# Fitting a minibinder to the helical face of a PABC domain

The surface we are looking at is mostly helical: a patch of glycine, methionine and leucine, flanked by tyrosines and bordered by charged side chains. It belongs to the PABC domain of the cytoplasmic and nuclear polyadenylate-binding protein of Meyerozyma guilliermondii.

Target sequence: PQRDLAAIISTVPVDQQKRILGEELYPKIVATGKAQEPEAAGKITGMMLDLENEEILALLEDDELFENHFEDALTAFEEYKK

Starting binder, 86 residues: MENFSKLFSEELFEILKKIADYADEQGSLEADWDFGVFLARIIKARKNGSMTEEFIEEIIAEAEANGYSEAVDLEELREALREYIQ

Backbone model:
């Protein structure tokens, strides 16, 4: 039961897969406190959704991997705005 | 180009900002998520040197599918992206 997410993803259409993954990513991104505005957190969530589903699943289970990908996305988002 | 490490030209930044504001105005997290995916693809192509005519067509099609023609002239977006073709 702990790793039901991968099984769920394998049973749904592709457009629902990203929605499900986004629902898992968004709270984790907000919890970092580094994307303080809701619209920034949403856009960074989308940036991380551009990864392959297998990569997203891995980073949801590994805090160090999550932090690495999140920092990359945050840096890119800030570079875009500069 | 310039000595500073700017990711995008002023023209492209202004276009992307208008799209970002449009996404915010839709009032849903999914609209912001869609913009994030869109932006990440453009950033990757810019940084990886993979900006091609074919990629730009894909970006324009995505922009149309996401409704961004409501916010910007997509021909201006196309021309701004063409600046980064090898």
């Amino acid at each position: 039961p702990q790793r039901d997410l991968a099984a769920i993803i394998s049973t749904v259409p592709v457009d629902q897969q990203k929605r499900i993954l986004g629902e898992e990513l968004y709270p984790k991104i907000v919890a970092t406190g580094k994307a303080q505005e809701p619209e920034a957190a949403g856009k960074i969530t989308g940036m991380m959704l551009d990864l392959e589903n297998e990569e997203i699943l891995a980073l949801l289970e590994d805090d160090e991997l999550f932090e690495n990908h999140f920092e990359d996305a945050l840096t890119a988002f800030e570079e875009y705005k500069k | 180009m310039e000595n500073f490490s700017k990711l995008f030209s002023e023209e492209l930044f202004e276009i992307l900002k208008k799209i970002a504001d449009y996404a915010d105005e839709q009032g849903s997290l999914e609209a912001d998520w869609d913009f994030g995916v869109f932006l990440a693809r453009i950033i990757k192509a810019r940084k990886n040197g993979s900006m091609t005519e074919e990629f730009i067509e894909e970006i324009i099609a995505e922009a149309e599918a996401n409704g961004y023609s409501e916010a910007v002239d997509l021909e201006e977006l196309r021309e701004a992206l063409r600046e980064y073709i090898q």

The structures and binding effects described here all came from computation, and none was measured in an experiment.

The binder laid its second helix across the target from G42 to D50, while its first helix and a nearby loop gathered around target Y80. Each variant made substitutions in the incumbent, the best binder up to that point.

## The second helix and the central patch

We begin with D to L at position 34 and V to R at position 37, which left predicted binding about the same. Position 34 had no lasting contact either way. The valine had rested against target G46; the arginine made a backbone hydrogen bond there and a salt bridge to target D50, to no evident benefit.

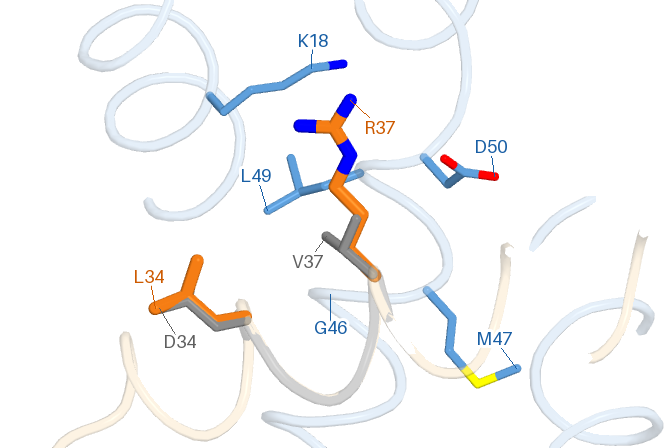
V to R at position 37 and D to L at position 34, with old side chains gray, new ones orange, and target residues including G46 and D50 blue. Throughout, dashed lines are the polar contacts of just the one model drawn; some don't hold up in repeat predictions, and the text doesn't count them.

G to Y at position 36 was predicted to bind far worse. The glycine had just grazed target K43, G46 and M47, and with tyrosine the binder could not be placed reliably. Presumably the helices approached too closely here to admit a ring.

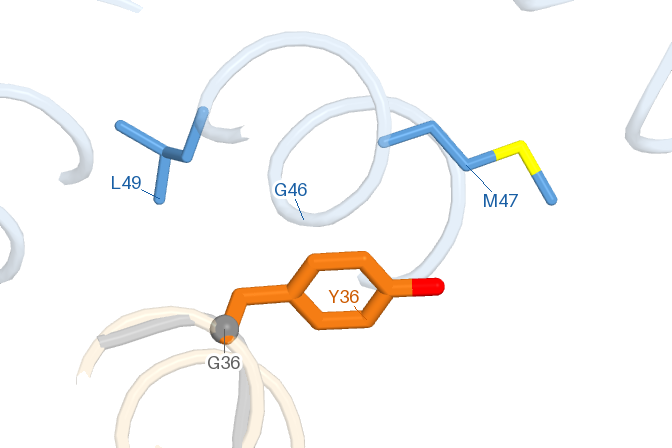
G to Y at position 36 near target G46, M47 and L49, with the old binder overlaid on the new pose.

L to G at position 16, with W to R at position 33, brought a large predicted loss. The leucine had touched target Y80, and the tryptophan had covered a patch including target G22, Y26, G42 and T45. No dependable arrangement emerged, and losing either hydrophobic side chain could have been responsible.

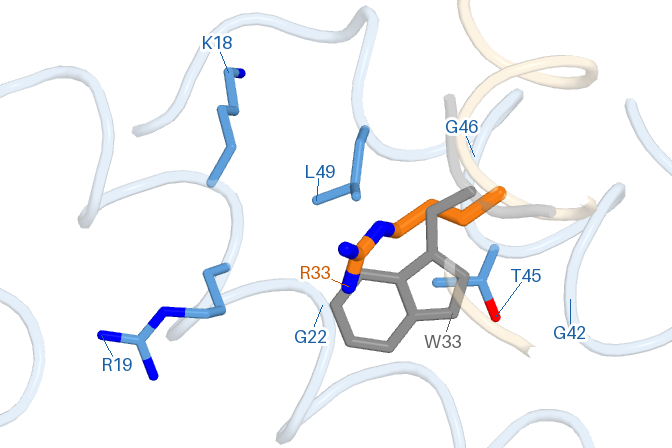
W to R at position 33, with target R19, G22, G42 and T45.

V to Y at position 37 made little predicted difference. The tyrosine reached target L49 and D50, but binder W33 lost touch with that same leucine, so one contact may simply have replaced another.

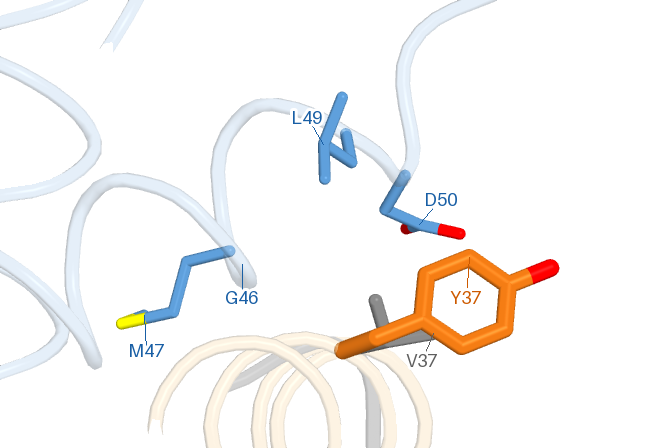
V to Y at position 37, with target G46, L49 and D50.

## Along the first helix

With F to D at position 13, the binder was about as likely to bind, by the model. The ring had lain against target Y80 and K81, whereas the aspartate found no steady partner. Binder M1 moved onto both target residues, perhaps compensating.

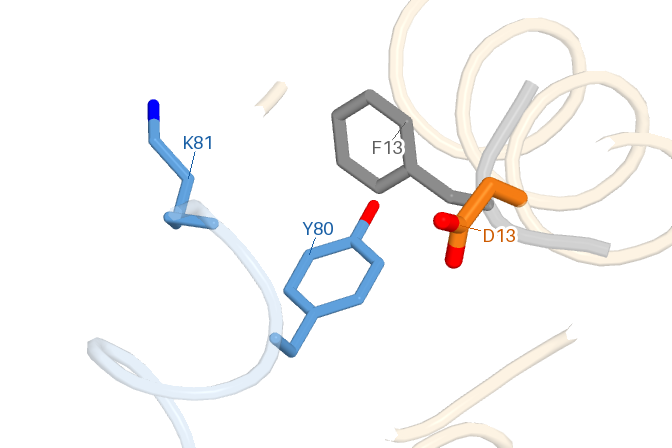
F to D at position 13, with target Y80 and K81.

D to E at position 24 and Y to F at position 68 were together predicted to destabilize the complex. The aspartate's salt bridge to target K43 disappeared, and the glutamate put its negative charge near target E39. Repulsion is a plausible cause, although the loop substitution at 68, which made no steady target contact, was not tested separately.

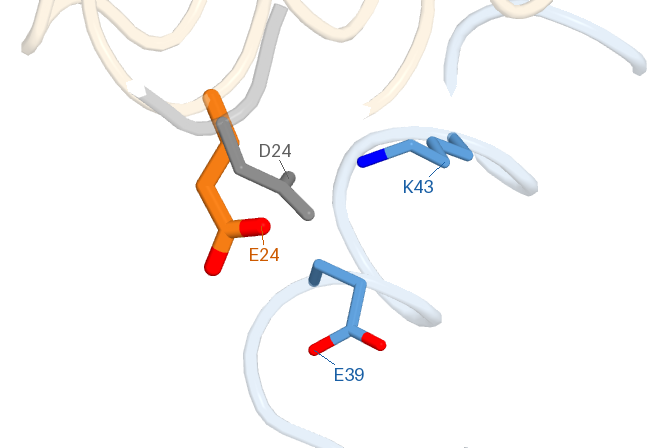
D to E at position 24, with target E39 and K43.

## The target stretch from E39 to D50

A to S at position 40 gave a predicted gain, and this variant replaced the starting design as incumbent. Serine kept alanine's contacts with target M47 and D50 and added a hydrogen bond to the latter, whose backbone also gained one from binder K44. A small hydroxyl group apparently suited this polar border.

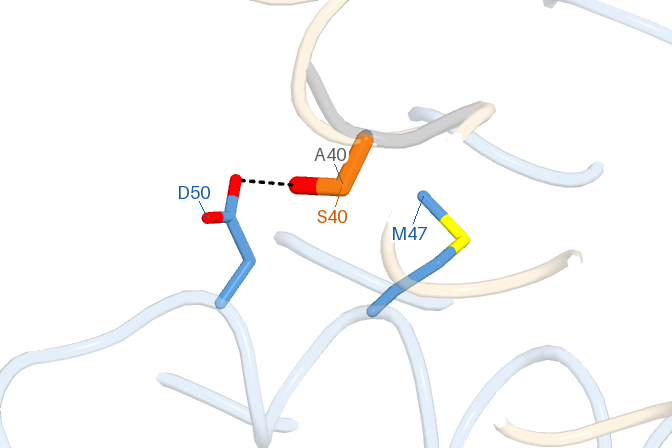
A to S at position 40, with target M47 and D50.

D to L at position 32 was predicted to bind better and was carried forward. The aspartate had touched target G42 and formed a salt bridge with K43. Leucine gave up the bridge but lay against both and reached target E39. Remember that lysine and glutamate have hydrocarbon stems: covering those may have been worth more than the charge pair.

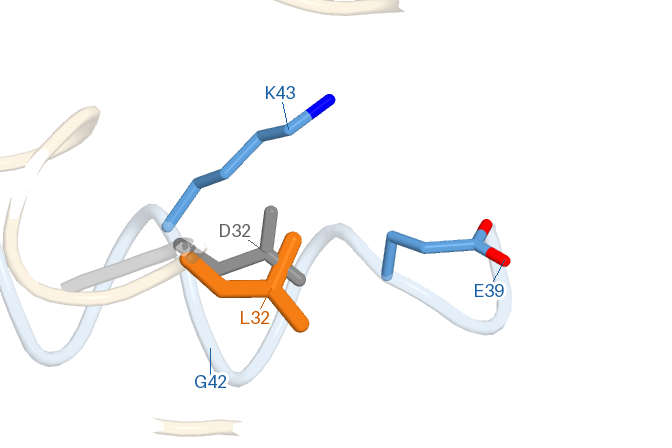
D to L at position 32, with target E39, G42 and K43.

W to L at position 33, paired with V to L at position 37, made the binder far less likely to bind, by the model. Binder L33 held only target G42 and T45, abandoning R19, G22, E23, Y26 and L49. Binder L37 reached target L49 and D50, which suggests, without isolating it, that the missing aromatic surface was the greater problem.

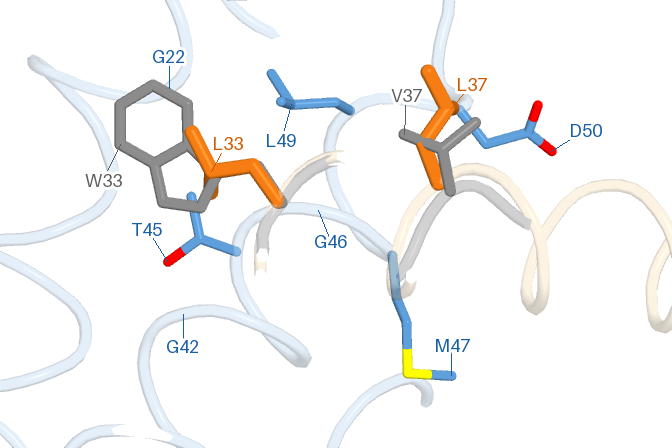
W to L at position 33 and V to L at position 37, with target G22, G42, T45 and L49.

V to I at position 37 produced no clear predicted change and was set aside. Isoleucine preserved the backbone hydrogen bond that valine by then made with target G46, and its extra carbon reached target L49. Elsewhere, binder F8 slipped off target Y80.

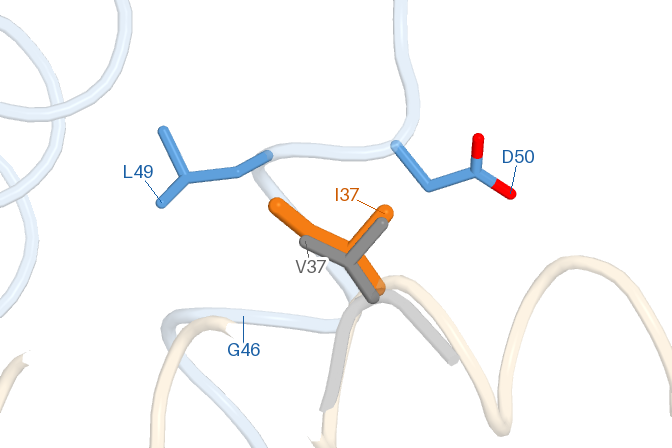
V to I at position 37, with target G46, L49 and D50.

## Around target K43 and R19

A to S at position 20, combined with V to I at position 37, yielded a slight predicted gain, and both entered the incumbent. Alanine had only brushed target K43 and Y80; serine hydrogen-bonded to the lysine, while isoleucine again reached target L49. Since isoleucine alone had changed little, the serine probably tipped the balance.

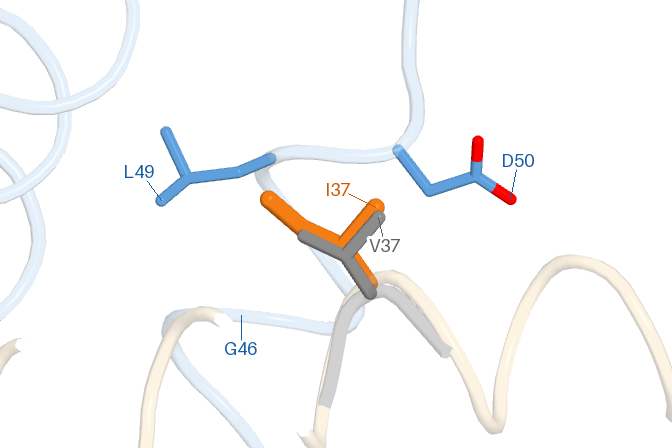
V to I at position 37, beside target G46, L49 and D50.

S to W at position 20 was predicted to destabilize the complex severely. Tryptophan traded the hydrogen bond for contact with target K43, F77, Y80 and K81, while binder L7 lost target Y80, binder F13 lost target K81, and binder I37 lost its backbone bond. The bulky ring seems to have shifted the whole binder in its seat.

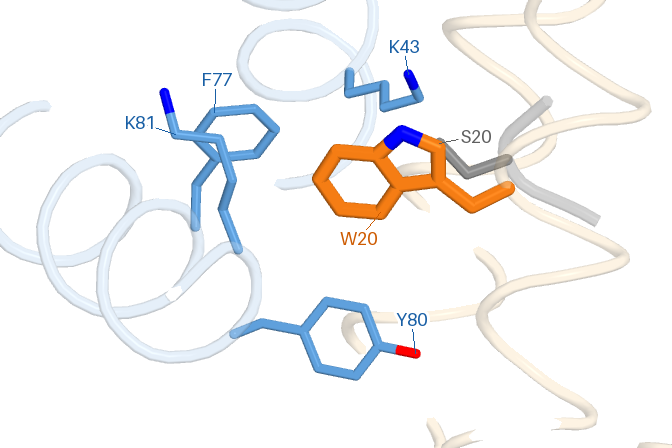
S to W at position 20, with target K43, F77, Y80 and K81.

After E to D at position 30, predicted binding stayed level, and the incumbent stood. Glutamate had leaned on target R19, and the shorter aspartate added a salt bridge to it. Binder W33 meanwhile lost target Y26, possibly cancelling any benefit.

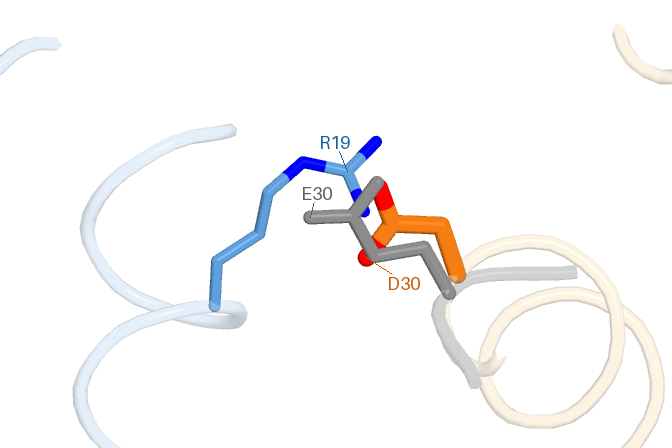
E to D at position 30, with target R19.

## The target tyrosines and the helix between them

D to H at position 24 with L to F at position 39 came out as a large predicted loss. Histidine stayed against target E39 without the salt bridge to K43. Phenylalanine kept leucine's contact with target Y80 and added M47, but binder L7, F13 and I43 each lost a contact along the target's last helix. Crowding may explain this, though the two substitutions cannot be separated.

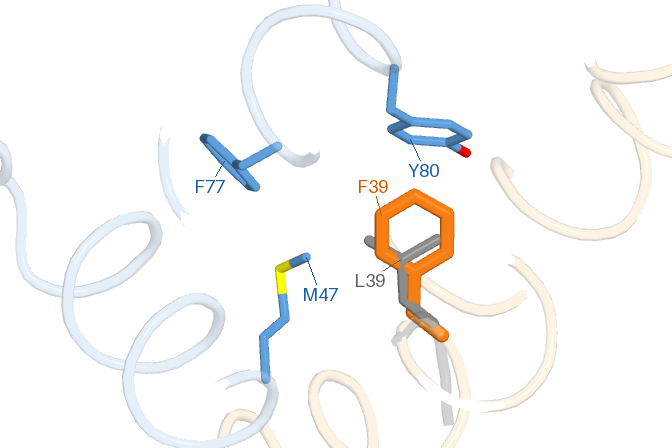
L to F at position 39, with target M47, F77 and Y80.

W to F at position 33 and R to K at position 41 were predicted to stabilize the complex, and the variant became the incumbent. Phenylalanine released the charged target residues R19 and E23 but retained G22, Y26, G42, T45 and L49. Position 41 kept its backbone hydrogen bond to target D50, and binder I37 gained target K18. The smaller ring may have fitted the uncharged patch more neatly, but the credit belongs to the pair.

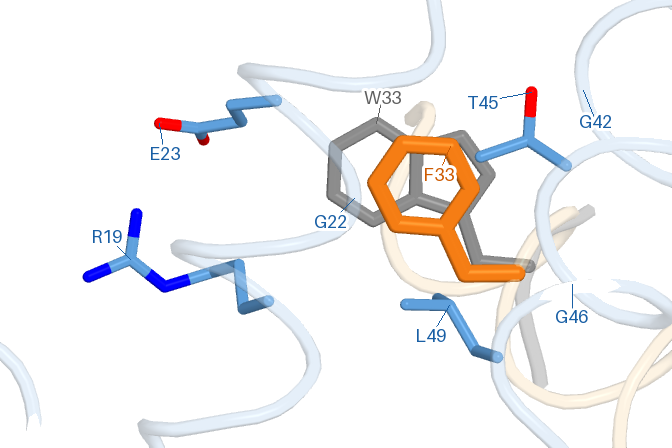
W to F at position 33, with target R19, G22, E23, G42, T45 and L49.

The variant with L to D at position 32 and S to G at position 40 was predicted to bind worse. Aspartate lost target E39 without recovering its earlier salt bridge. Glycine gave up the hydrogen bond to target D50 and scarcely reached M47. Given the earlier single substitutions, both probably contributed.

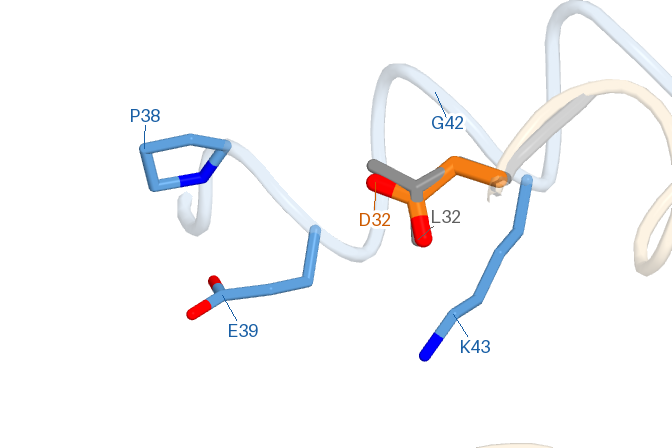
L to D at position 32, with target P38, E39, G42 and K43.

S to G at position 20 plus D to Y at position 24 was a predicted draw, so neither was kept. Glycine hydrogen-bonded to target K43 through its backbone, standing in for serine. Tyrosine stayed against target E39 without aspartate's bridge to K43, suggesting that this bridge was dispensable, at least here.

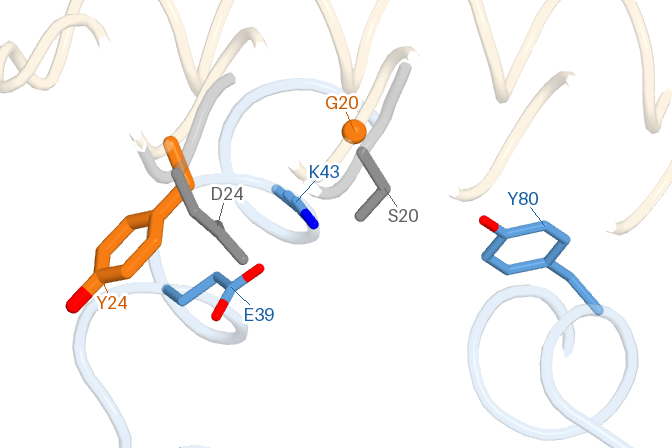
S to G at position 20 and D to Y at position 24, with target E39, K43 and Y80.

## The central patch and the target's C-terminal end

K to E at position 6 and G to L at position 36 left the binder much less likely to bind, by the model. The loop lysine had only skimmed target K82, and the glycine had faced target G46 and M47. The new placement was too uncertain to interpret, but the earlier tyrosine points toward crowding at 36.

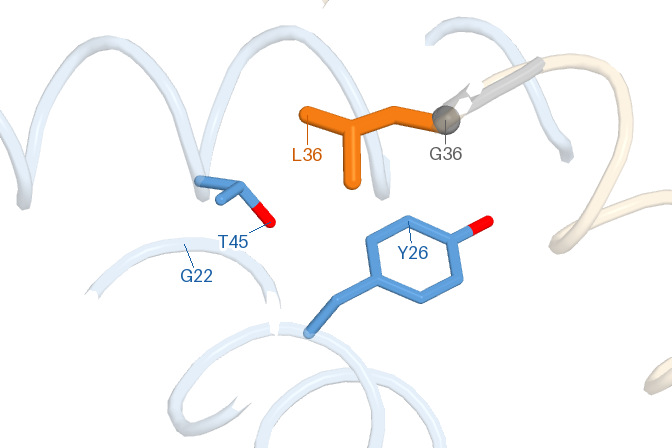
G to L at position 36, with target G22, Y26 and T45 and the old binder overlaid on the new pose.

G to E at position 36 with K to R at position 47 was predicted to bind far worse. The lysine had formed a salt bridge with target E79; without a trustworthy structure, we cannot say whether arginine could keep it. Lack of room at 36 would fit all three replacements of that glycine.

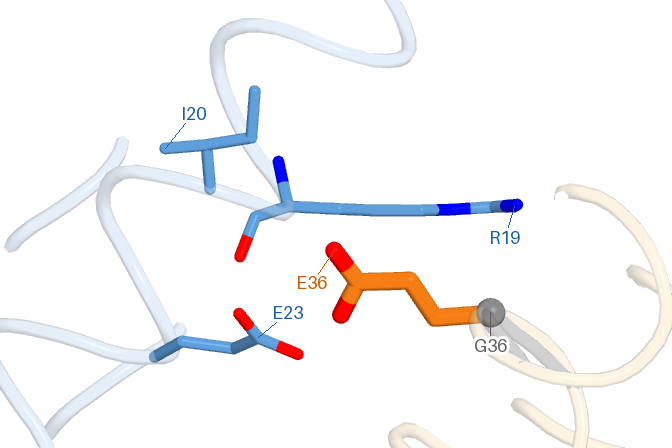
G to E at position 36, with target R19, I20 and E23 and the old binder overlaid on the new pose.

## The interface as a whole

The best design was the incumbent carrying S20, L32, F33, I37, S40 and K41. It was predicted to bind far better than the start, with a confidently modelled interface.

Final binder: MENFSKLFSEELFEILKKISDYADEQGSLEALFDFGIFLSKIIKARKNGSMTEEFIEEIIAEAEANGYSEAVDLEELREALREYIQ

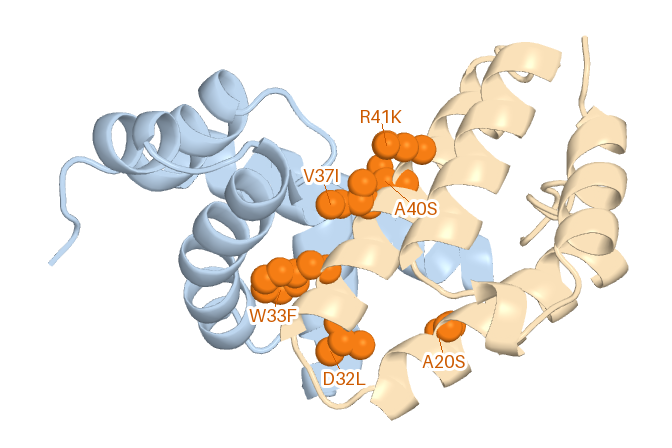
The whole final complex, with the target pale blue, the binder pale orange, and side chains that differ from the start as orange spheres.

So what does this target want? The predictions favored a second helix lying close against target G46 and M47, with glycine at binder position 36. Around it they preferred an aromatic ring at 33, leucine at 32 against target E39 and K43, and serine at 40 bonding to target D50. Position 20 did best small and able to hydrogen-bond to target K43. Hydrophobic binder residues, including L16 and L39, surrounded target Y80, although F13 was replaceable, and position 37 accepted varied side chains.

The predictions argued against bulk at 36 or 20 and, less certainly because the substitutions came in pairs, against a nonaromatic residue at 33, phenylalanine at 39 or glutamate at 24. New salt bridges at the rim brought no clear predicted gain; close fit and small, well-placed polar groups appeared to count for more.